# Mutating a minibinder against a DUF2271 domain-containing protein

The target was a DUF2271 domain-containing protein from an Anaerolineae bacterium.

Target sequence: MGYDLDATELKVGGTLSLTLYWKALGEMDTSYTVFVHILDGENRIWGQRDSPPGDGTLPTTGWLPGEVIADHYDVSIQPDAPPGLYVIEIGMYQAETGQRLPIINRKGQVVGDRVLLGEVTVQR

Starting binder sequence: SPSRFLLIAVIEDAGNKNFYIFDDGEEKYLIEAESVEEARRELEKMEELSEEVREAMLDVLDLIAQ

Structure prediction before any mutation:
Amino acid sequence: MGYDLDATELKVGGTLSLTLYWKALGEMDTSYTVFVHILDGENRIWGQRDSPPGDGTLPTTGWLPGEVIADHYDVSIQPDAPPGLYVIEIGMYQAETGQRLPIINRKGQVVGDRVLLGEVTVQR
Amino acid sequence: SPSRFLLIAVIEDAGNKNFYIFDDGEEKYLIEAESVEEARRELEKMEELSEEVREAMLDVLDLIAQ
């Protein structure tokens, strides 16, 4: 299930701007890389940005419990992307293994390995 | 370690509204607001939020307002 982000329209070759705010709940021993994907209805990537937080200046290993980390991304959409509906996909992974960080609900259960924020319209 | 961080995503619509999105693995929450002050008022109306989530969203809004 995704959100319909009605007011957000992007042009092919344009840029999606978003800021991710991470509230640290505990310390981490592993430095994770954030991915931001713009996916079509067939799960193909038409925009992608991968970076450790803060363009590498705010590694997850330095986060302190209670801290909020502001982590900005500009994601370019390929100029040949077909017009239509796309979904913004976010997650973290360990670059050395490619293993994604699981999403854990309030009951401690693994429910996925990515967050789907919502739908955006891409126009010519 | 269990529970490492909470994510609140803000999508910026230049010169208009911001979208504040939170997903706790069970539910997703969305606020559309033109200002931090408006976002706080909308947050107050969301009675279903756990205290942990509400605190995290308020911390984010406080940071943005700085």
């Amino acid at each position: 299930m995704g959100y319909d982000l009605d007011a957000t329209e992007l042009k092919v070759g344009g840029t999606l701007s978003l800021t991710l705010y991470w509230k640290a709940l505990g310390e981490m021993d592993t430095s994770y890389t954030v991915f931001v994907h713009i996916l079509d209805g067939e799960n193909r990537i038409w925009g992608q940005r991968d970076s450790p937080p803060g363009d590498g200046t705010l590694p997850t290993t330095g986060w302190l419990p209670g801290e909020v980390i502001a982590d900005h991304y500009d994601v370019s959409i390929q100029p040949d992307a077909p017009p239509g509906l796309y979904v913004i996909e976010i997650g973290m992974y360990q670059a050395e293994t490619g293993q994604r960080l699981p999403i854990i609900n309030r009951k401690g259960q693994v429910v996925g390995d990515r967050v789907l924020l919502g739908e955006v319209t891409v126009q010519r | 370690s269990p529970s490492r961080f909470l994510l609140i995503a803000v999508i910026e619509d230049a010169g208009n509204k911001n979208f504040y999105i939170f997903d706790d693995g069970e539910e997703k929450y969305l606020i559309e607001a033109e200002s931090v002050e408006e976002a706080r008022r909308e947050l107050e109306k969301m009675e279903e939020l756990s205290e942990e989530v509400r605190e995290a969203m308020l911390d984010v809004l406080d940071l943005i307002a700085q």

All structures and outcomes here were computed by structure prediction, and none was measured in an assay.

## 1. I8V+E12N

With I8V+E12N, predicted binding dropped relative to the starting binder, which remained the reference. Both sites lay in the binder's first strand. V8 kept the backbone hydrogen bond to target Y21, and N12 added one to target S17. Elsewhere, binder R4 lost its hydrogen bond to target Y32 and binder K28 left target Y3, but neither mutation could be singled out.

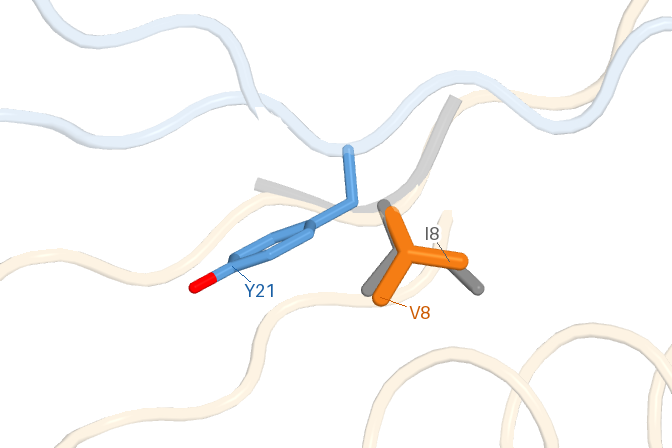
I8V beside target Y21, with the old side chain in gray, the new one in orange and target residues in blue. In every panel, a dashed line is a polar contact in that particular model; some don't hold up in repeat predictions, and the text doesn't count them.

## 2. A9F+E55R

A9F+E55R was predicted to be highly detrimental to binding. In the reference, first-strand A9 rested against target L117, while E55, in the second helix, only grazed target K23. The mutant could not be placed reliably, leaving crowding by phenylalanine and repulsion between arginine and K23 as possible causes.

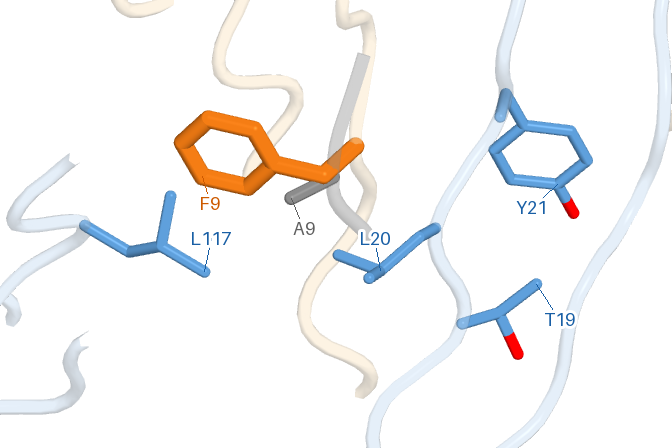
A9F with target T19, L20, Y21 and L117.

## 3. D23T

D23T yielded a binder expected to grip less firmly than the reference. The second-strand aspartate had packed against target V115, whereas threonine scarcely reached it, and binder F5 lost touch with target W63. Branching close to the backbone may have fitted this spot poorly.

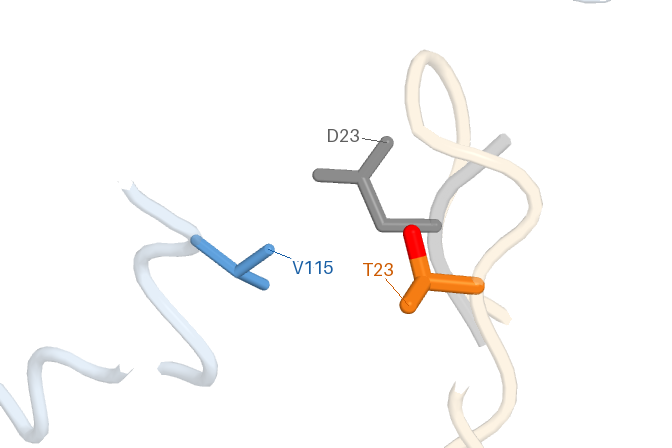
D23T beside target V115.

## 4. L7Y+E12M

L7Y+E12M greatly weakened predicted binding, and no dependable pose emerged. L7 had nestled against target L20 and W22, while E12 made only glancing contacts. A larger, hydroxyl-bearing ring in that hydrophobic site was the likelier problem, although the pair was not separated.

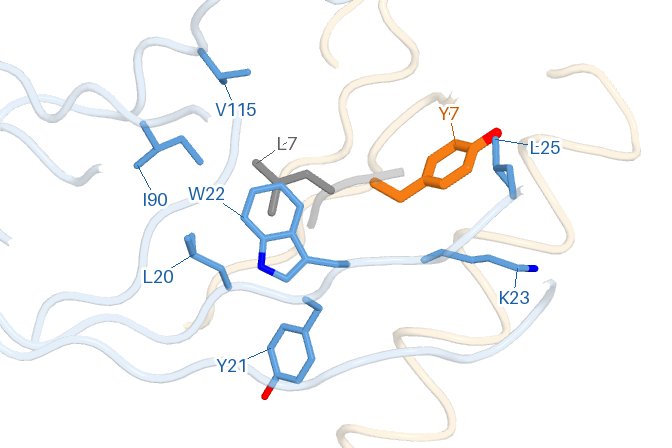
L7Y with target residues including L20, W22, I90 and V115.

## 5. F5L+A9K

F5L+A9K appeared, in the model, to impair binding severely. First-strand F5 had sat among target W22, M28, W63, M92 and L101. Leucine offered that pocket less surface, and K9 brought a long, charged side chain to the site facing target L117. With the pose uncertain, either could have been responsible.

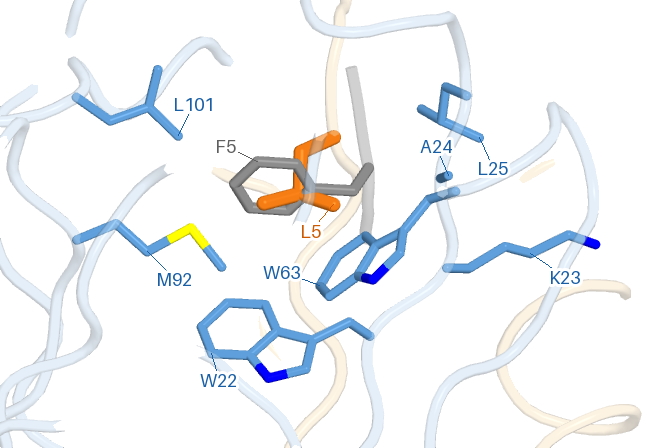
F5L with target residues including W22, W63, M92 and L101.

## 6. A9F

For A9F alone, modelled engagement of the target waned sharply, again without a trustworthy pose. Phenylalanine therefore did not need E55R to disrupt the predicted complex. Together with the lysine mutant, this suggested little room between the binder's strand and target L117.

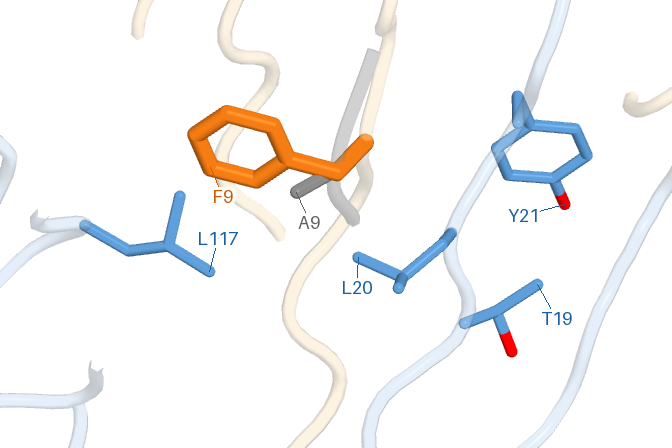
A9F among target T19, L20, Y21 and L117.

## 7. V60M

Given V60M, predicted binding fell steeply. V60, in the second helix, had packed on target Y21 along with binder V10, L63 and I64. A longer side chain may have crowded this hydrophobic cluster, but the mutant's placement was too uncertain to show it.

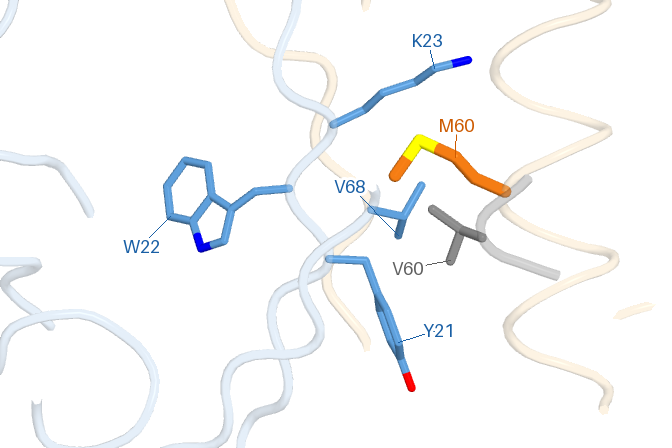
V60M with target Y21, W22, K23 and V68.

## 8. D24E

D24E was predicted to be strongly beneficial and became the reference. The loop aspartate had formed a salt bridge with target R106. Glutamate kept it, added a hydrogen bond to the R106 backbone, and packed against both R106 and target N105, presumably thanks to its extra methylene.

Other contacts shifted too. Binder I11, Y20 and F22 gained packing on target L16, L117 and V115, respectively, while binder F19 left target L5 and A7.

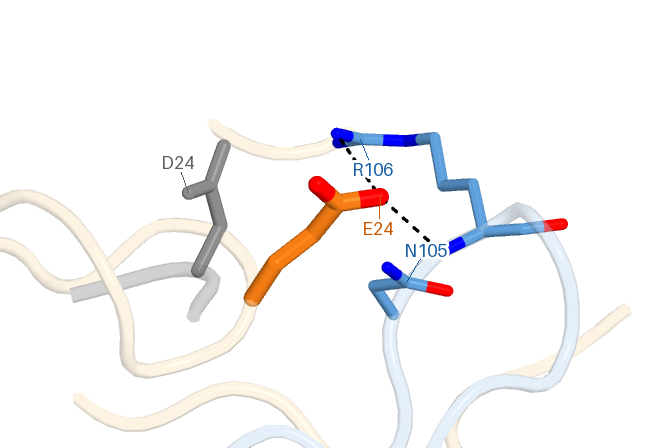
D24E with target N105 and R106.

## 9. R4A+E24D

R4A+E24D yielded a binder with a much looser predicted grip. A4, in the N-terminal loop, preserved the backbone bonds to target L25 and G26 and packed on target M28. D24 retained only the salt bridge, and the packing gained by binder I11, Y20 and F22 disappeared. The reversion probably explained much of the loss.

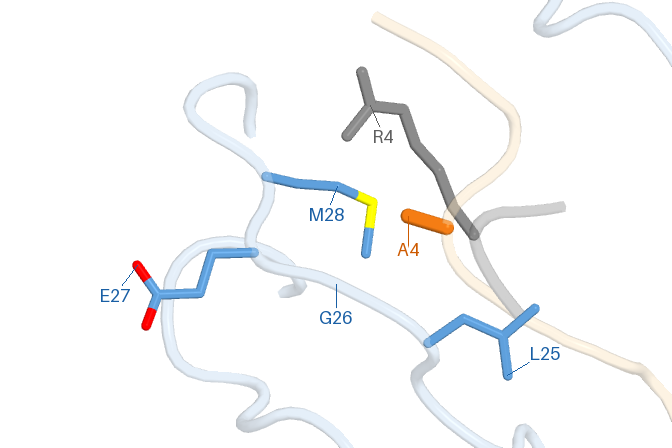
R4A with target L25, G26, E27 and M28.

## 10. I11Y+E55D

I11Y+E55D markedly weakened computed binding. First-strand I11 had packed on target L16 and L18. Tyrosine kept L18 but exchanged L16 for target L5 and T8, suggesting that the ring could not sit where isoleucine had. Position 55 stayed peripheral, though its contribution was not isolated.

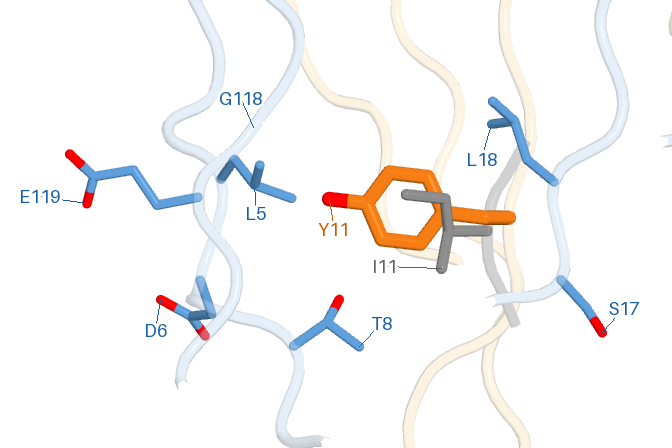
I11Y with target residues including L5, T8 and L18.

## 11. E26R+L63V

E26R+L63V appeared to impair modelled binding substantially. In the third strand, E26 had touched target V111, whereas arginine placed a positive charge near target R106. In the second helix, the shorter V63 kept target V68 but no longer reached target Y21. Repulsion and lost packing were both plausible causes.

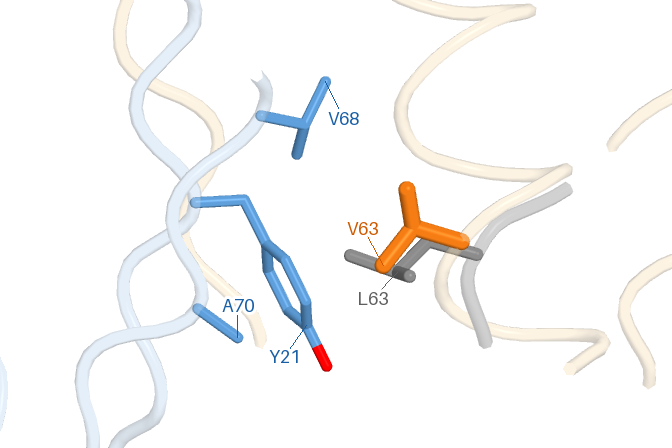
L63V with target Y21, V68 and A70.

## 12. S3D+F22Y

With S3D+F22Y, predicted engagement waned considerably. S3 had lacked a steady partner, while D3 contacted target M28 and hydrogen-bonded to target Y32. In the second strand, Y22 kept target V115 and L117 but replaced packing on target L116 with a hydrogen bond to its backbone. Binder I11 and L63 lost target L16 and V68, respectively, yet the contacts gave no clear explanation.

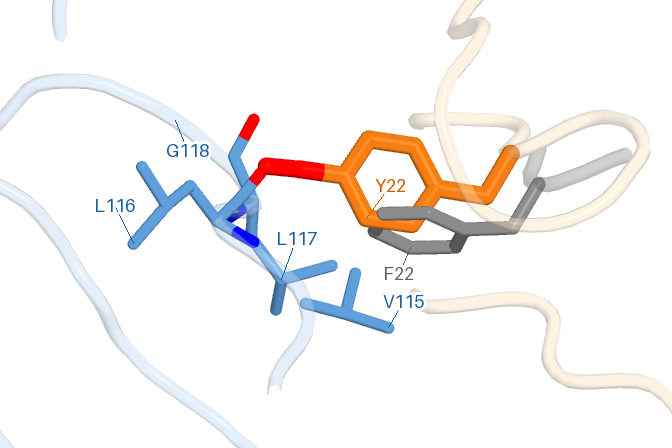
F22Y with target V115, L116, L117 and G118.

## 13. L6S+E52D

Given L6S+E52D, computed binding dropped a long way. First-strand S6 maintained the backbone bond to target K23 but lost leucine's packing on target L25. Helical D52 kept the salt bridge to target R106, although binder E24 lost its hold on that residue's backbone and on target N105. Either change might have mattered.

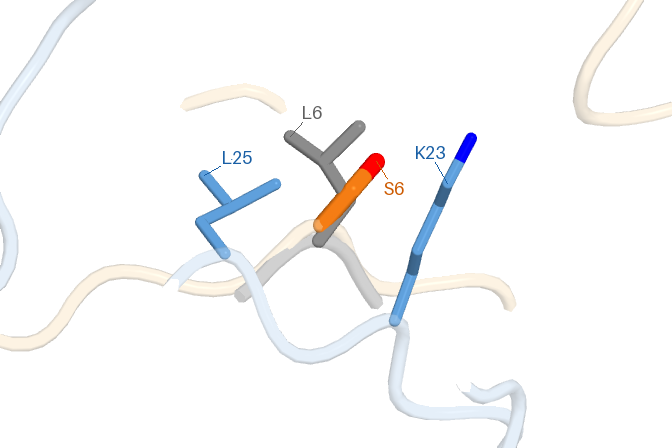
L6S with target K23 and L25.

## 14. F5I+Y20T

F5I+Y20T was predicted to be very detrimental. I5 stayed in the pocket, touching target W63 but losing target L101. Second-strand Y20 had covered target L117 and G118, whereas threonine only brushed L117. Removing the rings likely cost packing, in unknown proportions.

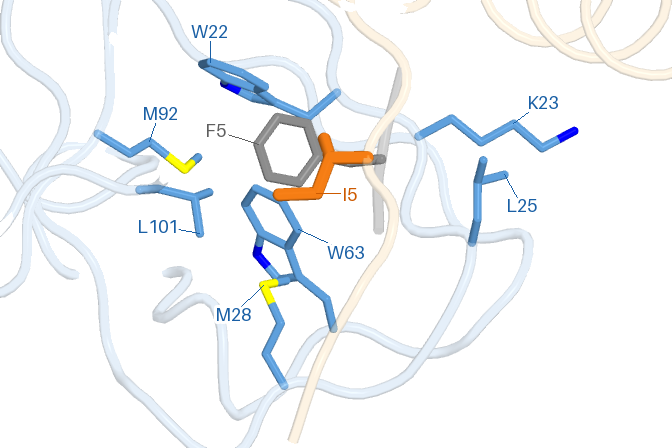
F5I with target residues including W22, M28, W63, M92 and L101.

## 15. F5W

F5W yielded a binder expected to hold the target far less firmly. Tryptophan kept target W22 and L101 but lost target M28 and M92. Since the mutants carrying leucine and isoleucine had also fared poorly, the pocket seemed to favor phenylalanine's particular shape over bulk or hydrophobicity alone.

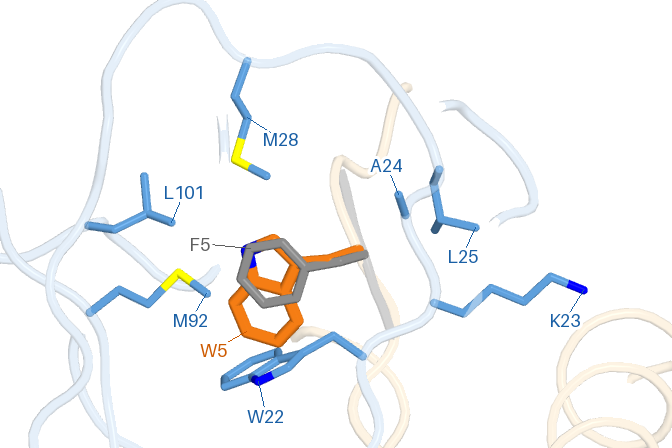
F5W with target residues including W22, M28, M92 and L101.

## 16. K28R+V60P

K28R+V60P drastically weakened predicted binding and left the pose unresolved. Third-strand K28 had only skimmed target L116, L117 and G118, and arginine conserved its charge. Proline was the stronger suspect, since it lacks the amide hydrogen a helix needs and could have disturbed packing on target Y21.

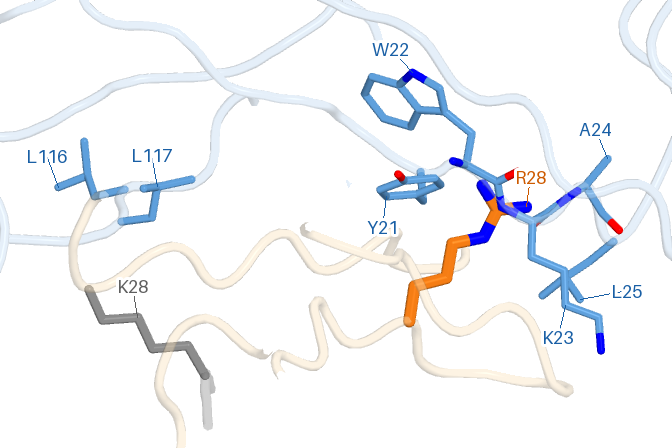
K28R laid onto the reference pose, with target residues including L116 and L117.

## 17. L30S+E32S

L30S+E32S appeared to improve predicted binding, and the mutant became the reference. Both sites lay in the third strand. Position 30 had no stable target contact before or after, and position 32 merely shifted from grazing target L5 to grazing target D6. Binder E27 gained a hydrogen bond to the backbone of target G118, so any benefit was probably indirect.

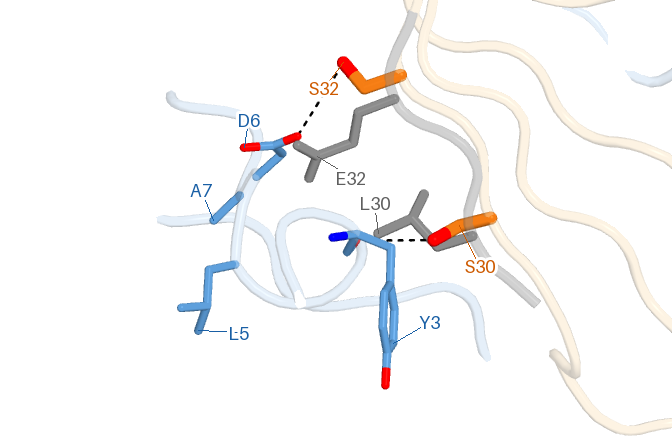
L30S+E32S with target Y3, L5, D6 and A7.

## 18. R4P+F22T

With R4P+F22T, modelled engagement intensified, and both mutations were carried forward. R4 had made a backbone bond to target L25. P4 kept it, added one to target G26, and packed on G26 and target M28. Nearby, binder S3 paired with the backbone of target I104 and binder P2 packed on target R106.

T22 retained only target V115, so the ring's wider packing was dispensable here. Proline may have preorganized the N-terminal loop, but neither mutation was tested alone.

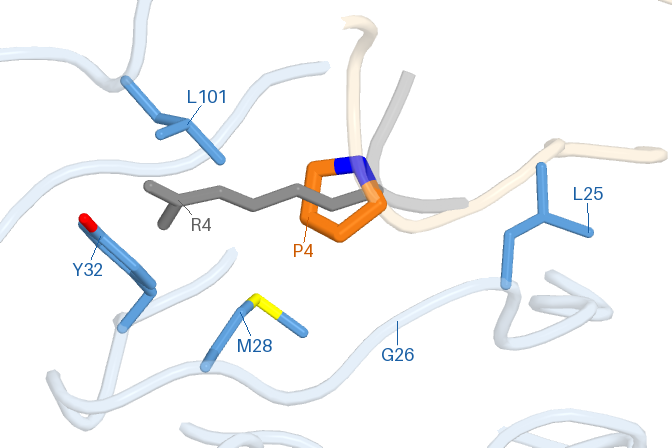
R4P with target L25, G26, M28, Y32 and L101.

## 19. S3F+E52W

Given S3F+E52W, predicted binding fell sharply. F3 packed on target L101 and I103 but forfeited serine's hydrogen bonds to target I104, and the neighboring binder prolines lost contacts. W52 still touched target L25 and R106 but could not form the salt bridge. The added hydrophobic surface apparently did not repay the lost polar interactions.

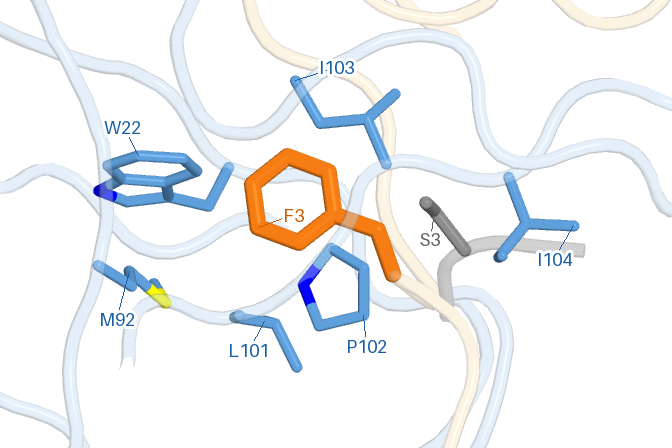
S3F with target residues including L101, I103 and I104.

## What the predictions favored

The best design was mutant 18, carrying R4P+F22T+D24E+L30S+E32S. Its predicted interface was confident, and its computed binding was far better than the starting binder's.

Final binder sequence: SPSPFLLIAVIEDAGNKNFYITDEGEEKYSISAESVEEARRELEKMEELSEEVREAMLDVLDLIAQ

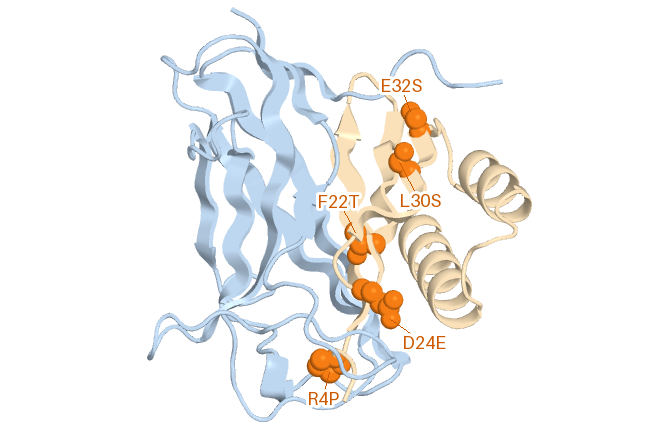
The final complex, with the target in pale blue, the binder in pale orange and side chains that differ from the start as orange spheres.

The predictions favored a binder strand pairing through L6, I8 and V10 with the backbone of target K23, Y21 and T19. Along that strand, they favored phenylalanine at 5 for the pocket around target W22, a small residue at 9 against target L117, and aliphatic side chains at 6, 7 and 11. Binder Y20 also covered L117, while helical V60, L63 and I64 packed on target Y21.

Target R106 favored acidic partners, with the clearest evidence for glutamate over aspartate at binder position 24. Binder D23 and E52 also formed salt bridges to it, and binder D59 to target K23. Serine at 3 and proline at 4 suited the N-terminal loop, although the evidence came from paired mutations.

The predictions argued most directly against bulk at 9, tryptophan at 5, methionine at 60 and threonine at 23. Paired mutants also cautioned against tyrosine at 7 or 11, proline within the second helix, and positive charge near target R106.